The target is an RlpA-like protein with a double-psi beta-barrel domain, from Agaricomycetes fungi; the sequence shown may be just one domain of it.

Target sequence: MSSHFSHFTLQLIVPLAGLGACGIVNKDTDYIAAVSHLLFDNYPGYKGGNPNNNPMCGRKVTATYKGKSVTVALTDRCEGCAVTDLDFSPSAFNQLADFALGRLSGVTWVWN

Starting nanobody (VHH): EVQLVESGGGLVQAGGSLRLSCVASGITLSGNPLAWYRQPPGNERDWVATIMDDMNFYADSVKGRFTVSRDNAKNTLYLQMNSLEPEDTATYYCWDDFNQIWGQGTLVTVSS

A model of the two together, with the target as the first chain:
Amino acid sequence: MSSHFSHFTLQLIVPLAGLGACGIVNKDTDYIAAVSHLLFDNYPGYKGGNPNNNPMCGRKVTATYKGKSVTVALTDRCEGCAVTDLDFSPSAFNQLADFALGRLSGVTWVWN
Amino acid sequence: EVQLVESGGGLVQAGGSLRLSCVASGITLSGNPLAWYRQPPGNERDWVATIMDDMNFYADSVKGRFTVSRDNAKNTLYLQMNSLEPEDTATYYCWDDFNQIWGQGTLVTVSS
């Protein structure tokens, strides 16, 4: 194990705007996030095929960072994310920290 | 002092079963996202399974054969591995995502 190995929650804002994996048109002002492809593709009850049919779609999670929280709906799939990363919309990100930071480490989140 | 200690690894014939344990000391696992990873000889560490709340997620390569679980009273994470294949040979690590801590690893060798 390298001493440089680290795990962190990636939030990078590749705009979520537009049609997401859940078949919903996402807007930057919506409180939404993408979840990693590892959790999306392996979500209990999802049988593959049309990603719009994933039971994850629309499910709420609450994320917390340094005492601030935001509740978001999961509407998209993030190919580049680590297992527990969330990729927030700009409006949701700003509830946790200044959007200019671009990436937060130490975000925790729970399924609602 | 905080540590995760895996046990239960060993040599097993293909088709066999093993149960891995990961006992935490100095921290409480309850409520934390927890995972198993494995590192095959000469390769990078691969995700195997994650438990978050009551949801369990599995990599495609282990789905249907491995079961992740936790016992909060014993502060222990488990991995039940059935129908083992030579490709499952690896050092298995537990991971506490909340505390960002790896265990020391336990070696599993599956002979053909």
């Amino acid at each position: 194990m390298s001493s440089h190995f680290s795990h962190f929650t990636l939030q990078l804002i590749v705009p979520l705007a537009g049609l997401g994996a859940c078949g919903i048109v996402n807007k930057d002002t919506d409180y939404i996030a993408a979840v990693s492809h590892l959790l999306f593709d392996n979500y209990p009850g999802y049988k593959g095929g049309n990603p719009n049919n994933n039971p994850m779609c629309g499910r709420k999670v609450t994320a917390t960072y340094k005492g601030k929280s935001v509740t978001v709906a999961l509407t998209d799939r993030c190919e580049g994310c680590a297992v527990t990363d969330l990729d927030f919309s700009p409006s949701a990100f700003n509830q946790l920290a200044d959007f200019a930071l671009g990436r937060l480490s130490g975000v925790t989140w729970v399924w609602n | 002092e905080v540590q995760l200690v895996e046990s239960g690894g060993g040599l097993v014939q293909a088709g066999g079963s093993l149960r891995l344990s990961c006992v935490a000391s100095g921290i409480t696992l309850s409520g934390n996202p927890l995972a198993w990873y494995r590192q095959p000889p000469g390769n990078e560490r691969d995700w195997v399974a994650t438990i978050m709340d009551d949801m369990n997620f599995y990599a495609d390569s282990v789905k249907g054969r491995f079961t992740v679980s936790r016992d909060n009273a014993k502060n222990t994470l488990y991995l039940q591995m059935n129908s083992l294949e030579p490709e499952d040979t690896a050092t298995y690590y537990c991971w506490d995502d909340f505390n960002q801590i790896w265990g020391q690893g336990t070696l599993v060798t599956v002979s053909s």

The target's site spans helical residues L38, L39, D41 and N42, loop residues Y43, P44, V83 and T84, and strand residues R59 and T108 to W111. Numbering is sequential along each chain, with no antibody scheme. All structures and binding effects here are computed, and none has been measured.

The starting binder meets this site through framework W47 and K63, CDR2 residues M52, M55 and F57, and CDR3 residues D97 and F98. Each trial edits the binder that is best so far, called the template.

## Trial 1

What does T50->R/F57->M/Y58->F do in CDR2?

Prediction: Computed binding goes down sharply, and no reliable pose emerges. Binder F57 lies against target L39, Y43, P44 and W111, whereas T50 and Y58 only graze target V83 and N42. Losing the ring at 57 is a plausible cause, but the three edits cannot be separated.

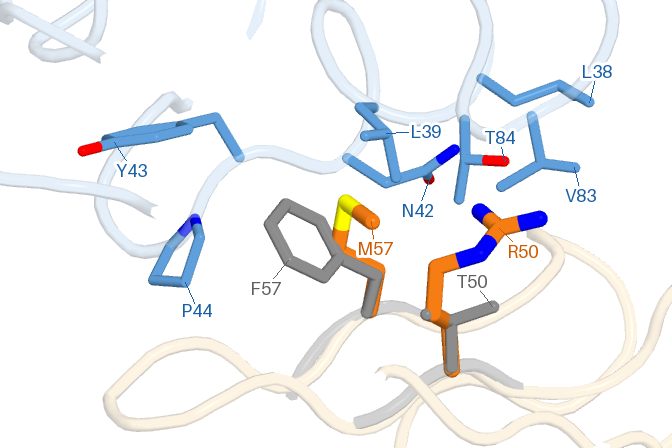
F57->M and T50->R overlaid on the template pose near target L39, Y43, P44 and V83, with old side chains gray, new ones orange and target residues blue. Dashes in these pictures mark polar contacts in a single prediction; only those that persist from model to model count as bonds in the text.

## Trial 2

How does CDR2 take D53->H/M55->Y/N56->T?

Prediction: The variant scores far below the template, with its placement uncertain. Of these residues, only M55 packs firmly, against target Y43, P44 and W111. A rigid tyrosine may fit poorly where flexible methionine sits, though the other edits could contribute.

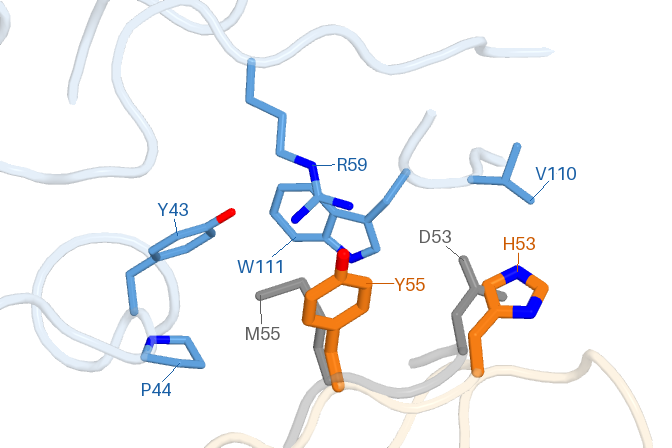
M55->Y and D53->H overlaid on the template pose beside target Y43, P44, V110 and W111.

## Trial 3

What follows from D53->E/M55->R/Y58->M?

Prediction: Predicted affinity is much lower, and the complex is poorly defined. Arginine brings a charge to the ring-lined patch that M55 occupies, with target R59 nearby. That may be unfavorable, but it is not tested alone.

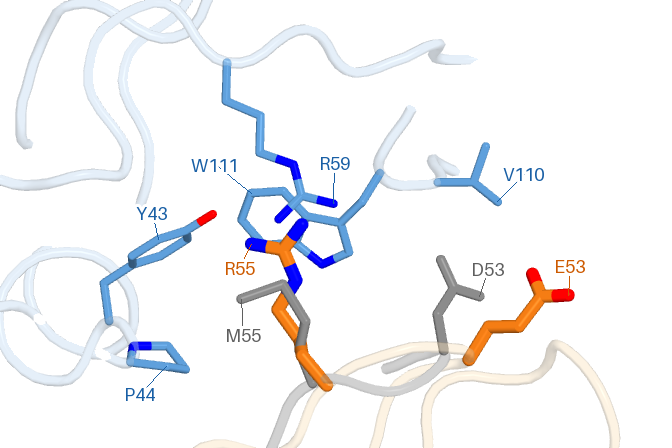
M55->R and D53->E overlaid on the template pose near target Y43, P44, R59 and W111.

## Trial 4

How does D53->P/Y58->M fare?

Prediction: The predicted effect is negative, leaving no dependable pose. Binder D53 only brushes target V110 and W111, and Y58 only N42, so lost contacts explain little. Proline may restrict the CDR2 backbone.

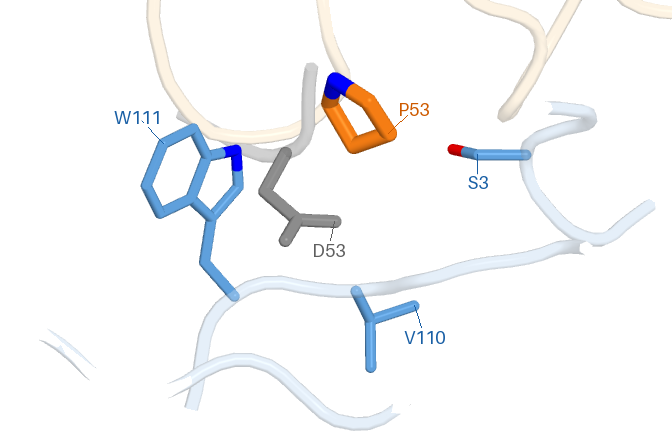
D53->P with target S3, V110 and W111.

## Trial 5

What happens with N56->D/Y58->W/D97->N, spanning CDR2 and CDR3?

Prediction: Computed binding goes down, and the docking is uncertain. Binder N56 and Y58 are marginal, but D97 packs against target T84 and hydrogen-bonds to it. Asparagine keeps that shape without the charge, which may matter.

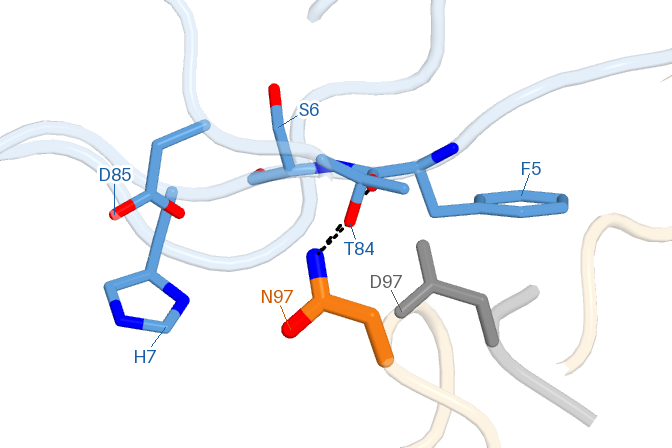
D97->N near target H7, T84 and D85.

## Trial 6

Where does D53->N/D97->S/F98->L leave the design?

Prediction: It scores below the template and lacks a trustworthy pose. Both CDR3 contacts are altered: serine is shorter than the aspartate that reaches target T84, and leucine replaces the ring resting on target T108. No single edit can be blamed.

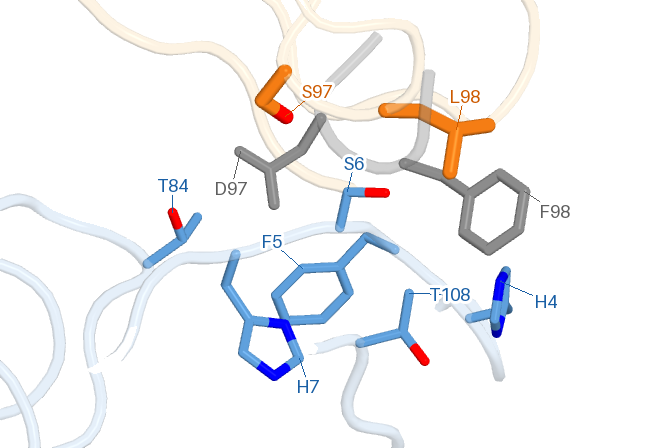
D97->S and F98->L near target H7, T84 and T108.

## Trial 7

Does W95->Y, at the base of CDR3, make a difference?

Prediction: Predicted affinity is about unchanged. Neither side chain holds a steady contact, yet the pose moves. Binder T50, M55 and F57 gain target V83, L39 and L38, respectively, while M55 loses target W111 and F57 loses Y43 and P44. These exchanges may cancel out, and the edit is not kept.

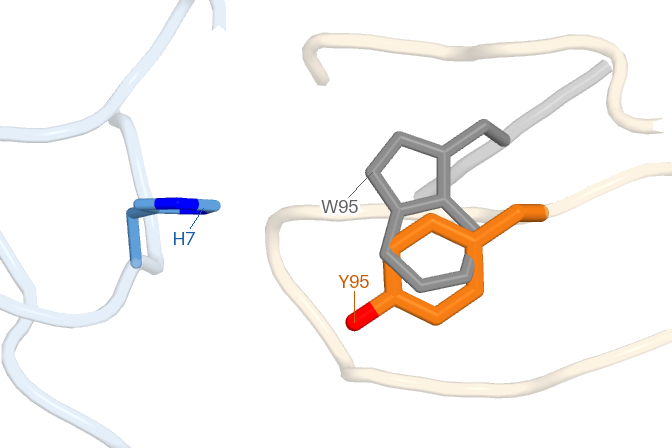
W95->Y with target H7.

## Trial 8

What is the effect of D97->Y alone?

Prediction: The predicted effect is negative, with no clear pose. A bulky, neutral ring replaces the small carboxylate that hydrogen-bonds to target T84. Size, charge or both could be responsible.

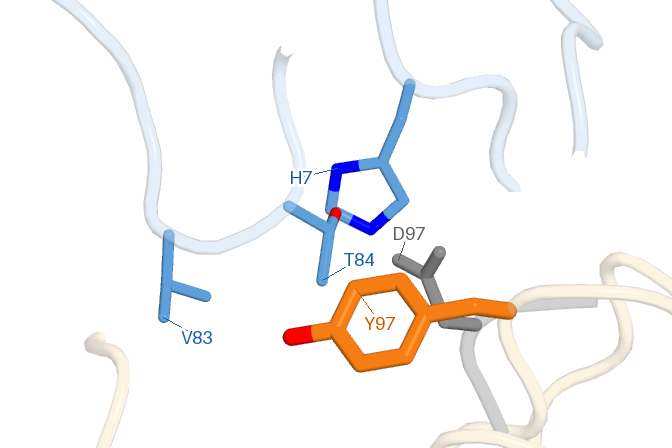
D97->Y beside target H7, V83 and T84.

## Trial 9

How does D53->W/N56->I/D97->N compare?

Prediction: Predicted affinity is lower, and the binder has no settled position. Two lightly touching CDR2 residues, by target W111 and P44, become hydrophobic, while position 97 loses its charge beside target T84. Any of these could contribute.

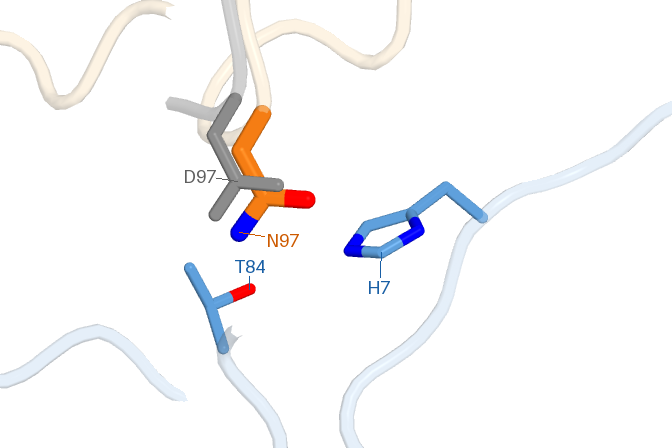
D97->N overlaid on the template pose near target H7 and T84.

## Trial 10

What comes of D53->Q/N99->H?

Prediction: Computed binding goes up substantially, and this becomes the template. Where D53 only grazes target V110 and W111, Q53 packs on both and hydrogen-bonds to the W111 backbone. Glutamine is longer and can donate a hydrogen bond, which may suit this strand. Binder position 99 has no steady contact before or after, so the contacts point to Q53, although the edits are not separated.

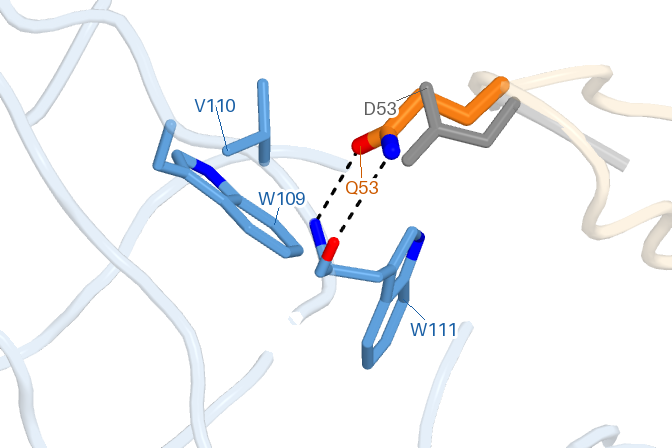
D53->Q with target W109, V110 and W111.

## Trial 11

How does CDR3 respond to D97->E/F98->Q?

Prediction: The variant scores below the template, and its pose shifts. Binder E97 retains the packing and hydrogen bond with target T84, but polar Q98 loses the hold that F98 has on target T108. That loss, or the longer acid at 97, may account for the drop.

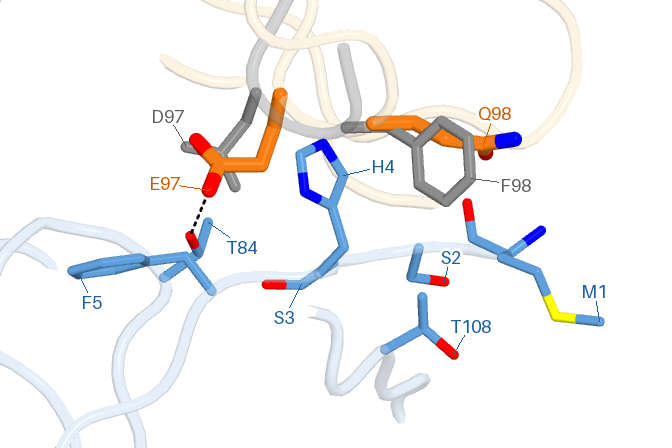
D97->E and F98->Q near target F5, T84 and T108.

## Trial 12

What does Y58->K/A59->M/F98->I bring?

Prediction: Predicted affinity is higher, and all three edits are carried forward. Binder positions 58 and 59 still only skim target N42, while I98 packs on target T108 as F98 does. The contacts do not explain the gain, but they show that position 98 can pack without a ring.

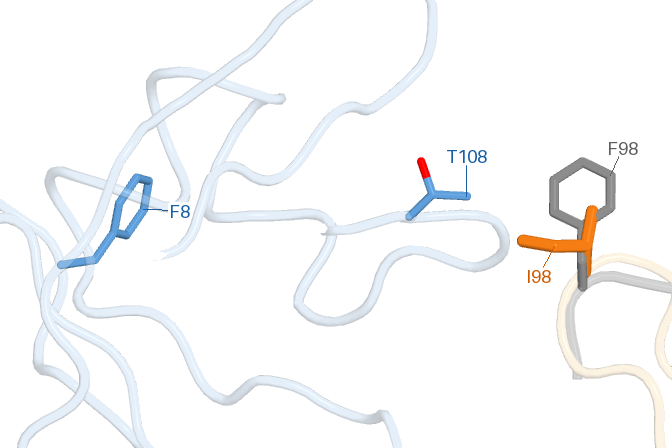
F98->I beside target F8 and T108.

## Trial 13

What happens on making M55->S in CDR2?

Prediction: The predicted effect is strongly negative, and no reliable pose remains. Small, polar serine probably cannot fill the space methionine occupies against target Y43, P44 and W111. Together with the tyrosine and arginine variants, this suggests a preference for a long, flexible, nonpolar side chain.

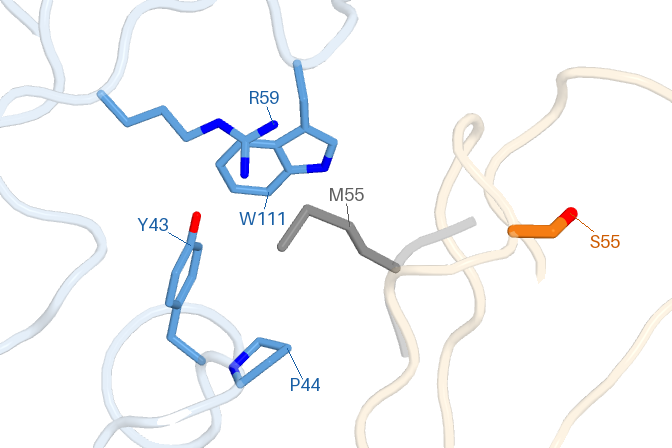
M55->S overlaid on the template pose by target Y43, P44 and W111.

## Trial 14

How does D97->N behave on its own?

Prediction: Computed binding goes down steeply. Yet N97 keeps the packing and hydrogen bond with target T84 and adds a backbone hydrogen bond to target H4, which binder Q100 now also touches. The contacts therefore do not explain the loss. Aspartate's charge may be important, and extra contacts alone do not make a better design.

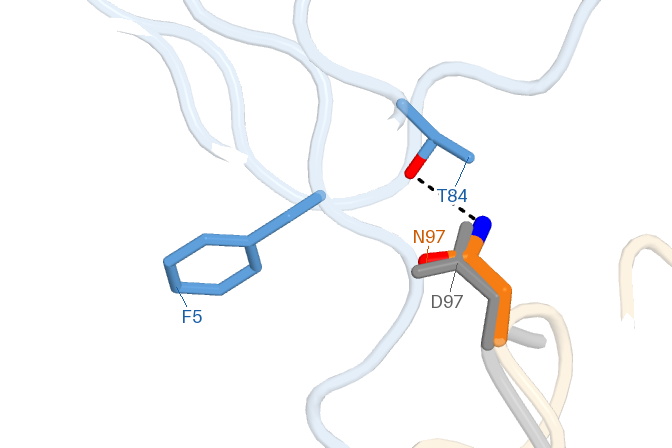
D97->N with target F5 and T84.

## Trial 15

What does Q53->D/I98->D do?

Prediction: The variant scores far below the template, with no dependable pose. Position 53 returns to the short acid that only grazes target V110 and W111, while a charge replaces the nonpolar side chain on target T108. Both edits could plausibly hurt.

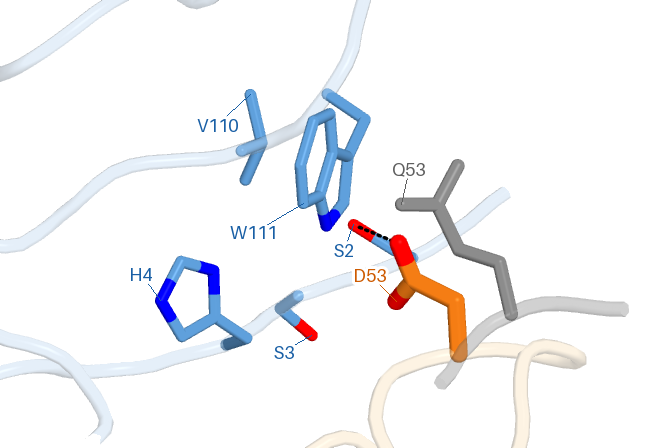
Q53->D near target H4, V110 and W111.

## Trial 16

What is the result of F57->D in CDR2?

Prediction: Predicted affinity is far lower, and the binder's placement becomes uncertain. In the template, F57 spans target L39, N42, Y43, P44 and W111. Aspartate offers little surface and would be costly to bury in this largely hydrophobic patch.

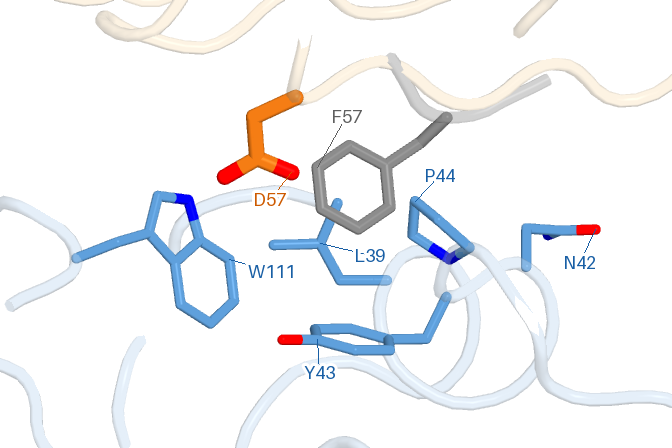
F57->D overlaid on the template pose among target L39, N42, Y43, P44 and W111.

## Trial 17

How does the pair F57->I/I98->V fare?

Prediction: Computed binding goes down markedly, and the pose shifts. Binder I57 retains only target W111, and the shorter V98 loses target T108. Binder M59 moves onto target L39, N42 and Y43, but M55 loses target Y43 and P44, and K63 its hydrogen bond to target N42. The new packing apparently cannot compensate.

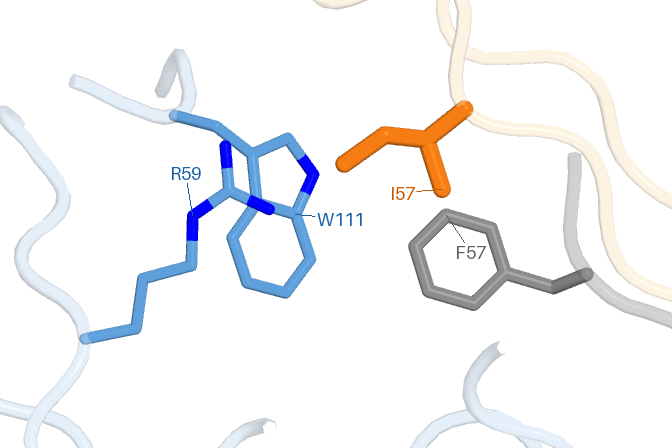
F57->I near target R59 and W111, with the template binder laid onto the new pose.

## Trial 18

And F57->I by itself?

Prediction: The predicted effect is strongly negative, without a well-defined pose. This edit thus suffices for a large loss even with I98 intact. Hydrophobicity seems not to be enough: branched isoleucine probably cannot cover the patch from target L39 to W111 as a flat ring does.

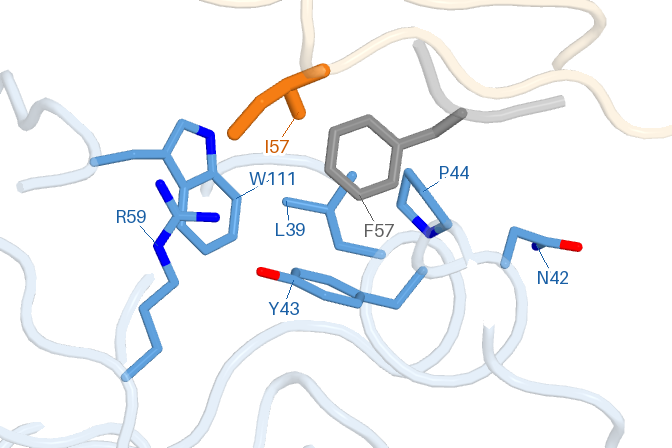
F57->I overlaid on the template pose among target L39, Y43, P44 and W111.

## Trial 19

What does K58->R change in CDR2?

Prediction: The variant scores above the template and replaces it. Both side chains are positively charged, and both make only glancing contact with target N42, so the contacts leave this gain unexplained.

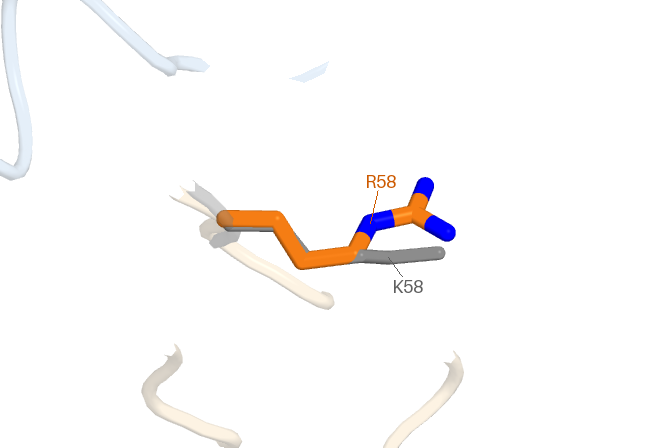
K58->R, with no target residue close enough to be drawn.

## The final design

The best design comes from trial 19 and carries D53->Q/Y58->R/A59->M/F98->I/N99->H relative to the start. Its predicted affinity is much higher, and its interface is modelled with confidence.

Final sequence: EVQLVESGGGLVQAGGSLRLSCVASGITLSGNPLAWYRQPPGNERDWVATIMQDMNFRMDSVKGRFTVSRDNAKNTLYLQMNSLEPEDTATYYCWDDIHQIWGQGTLVTVSS

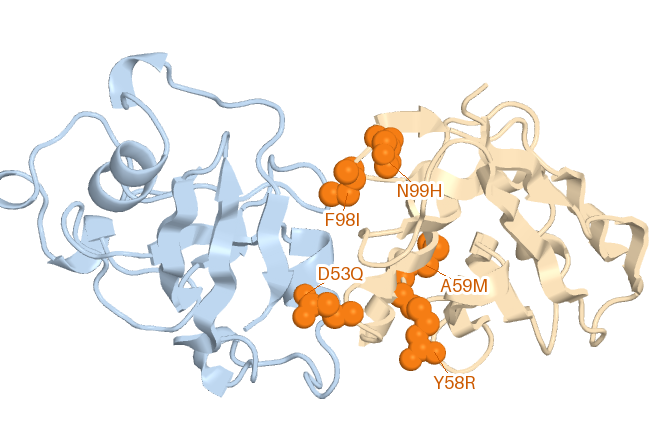
The final complex, with the target pale blue, the binder pale orange and side chains that differ from the start as orange spheres.

## What this target wants

The predictions favor a hydrophobic CDR2 core: phenylalanine at binder position 57, across target L39, N42, Y43, P44 and W111, and methionine at 55, against target Y43, P44 and W111. Beside it, they favor glutamine at 53, reaching the target W111 backbone. In CDR3, they favor aspartate at 97 for target T84, and a sizeable nonpolar residue at 98, isoleucine or phenylalanine, for target T108.

Three further binder residues carry the modelled interface but are never varied: W47 on target L38, N42 and V83, M52 on target W109 and W111, and K63 hydrogen-bonded to target N42. Arginine is preferred to lysine at 58 for unclear reasons, while binder M59 and H99 are never tested alone.

The predictions argue against removing the ring at 57, putting a small polar residue at 55, or neutralizing 97. Less certainly, they also disfavor a ring or charge at 55 and a polar or shorter side chain at 98.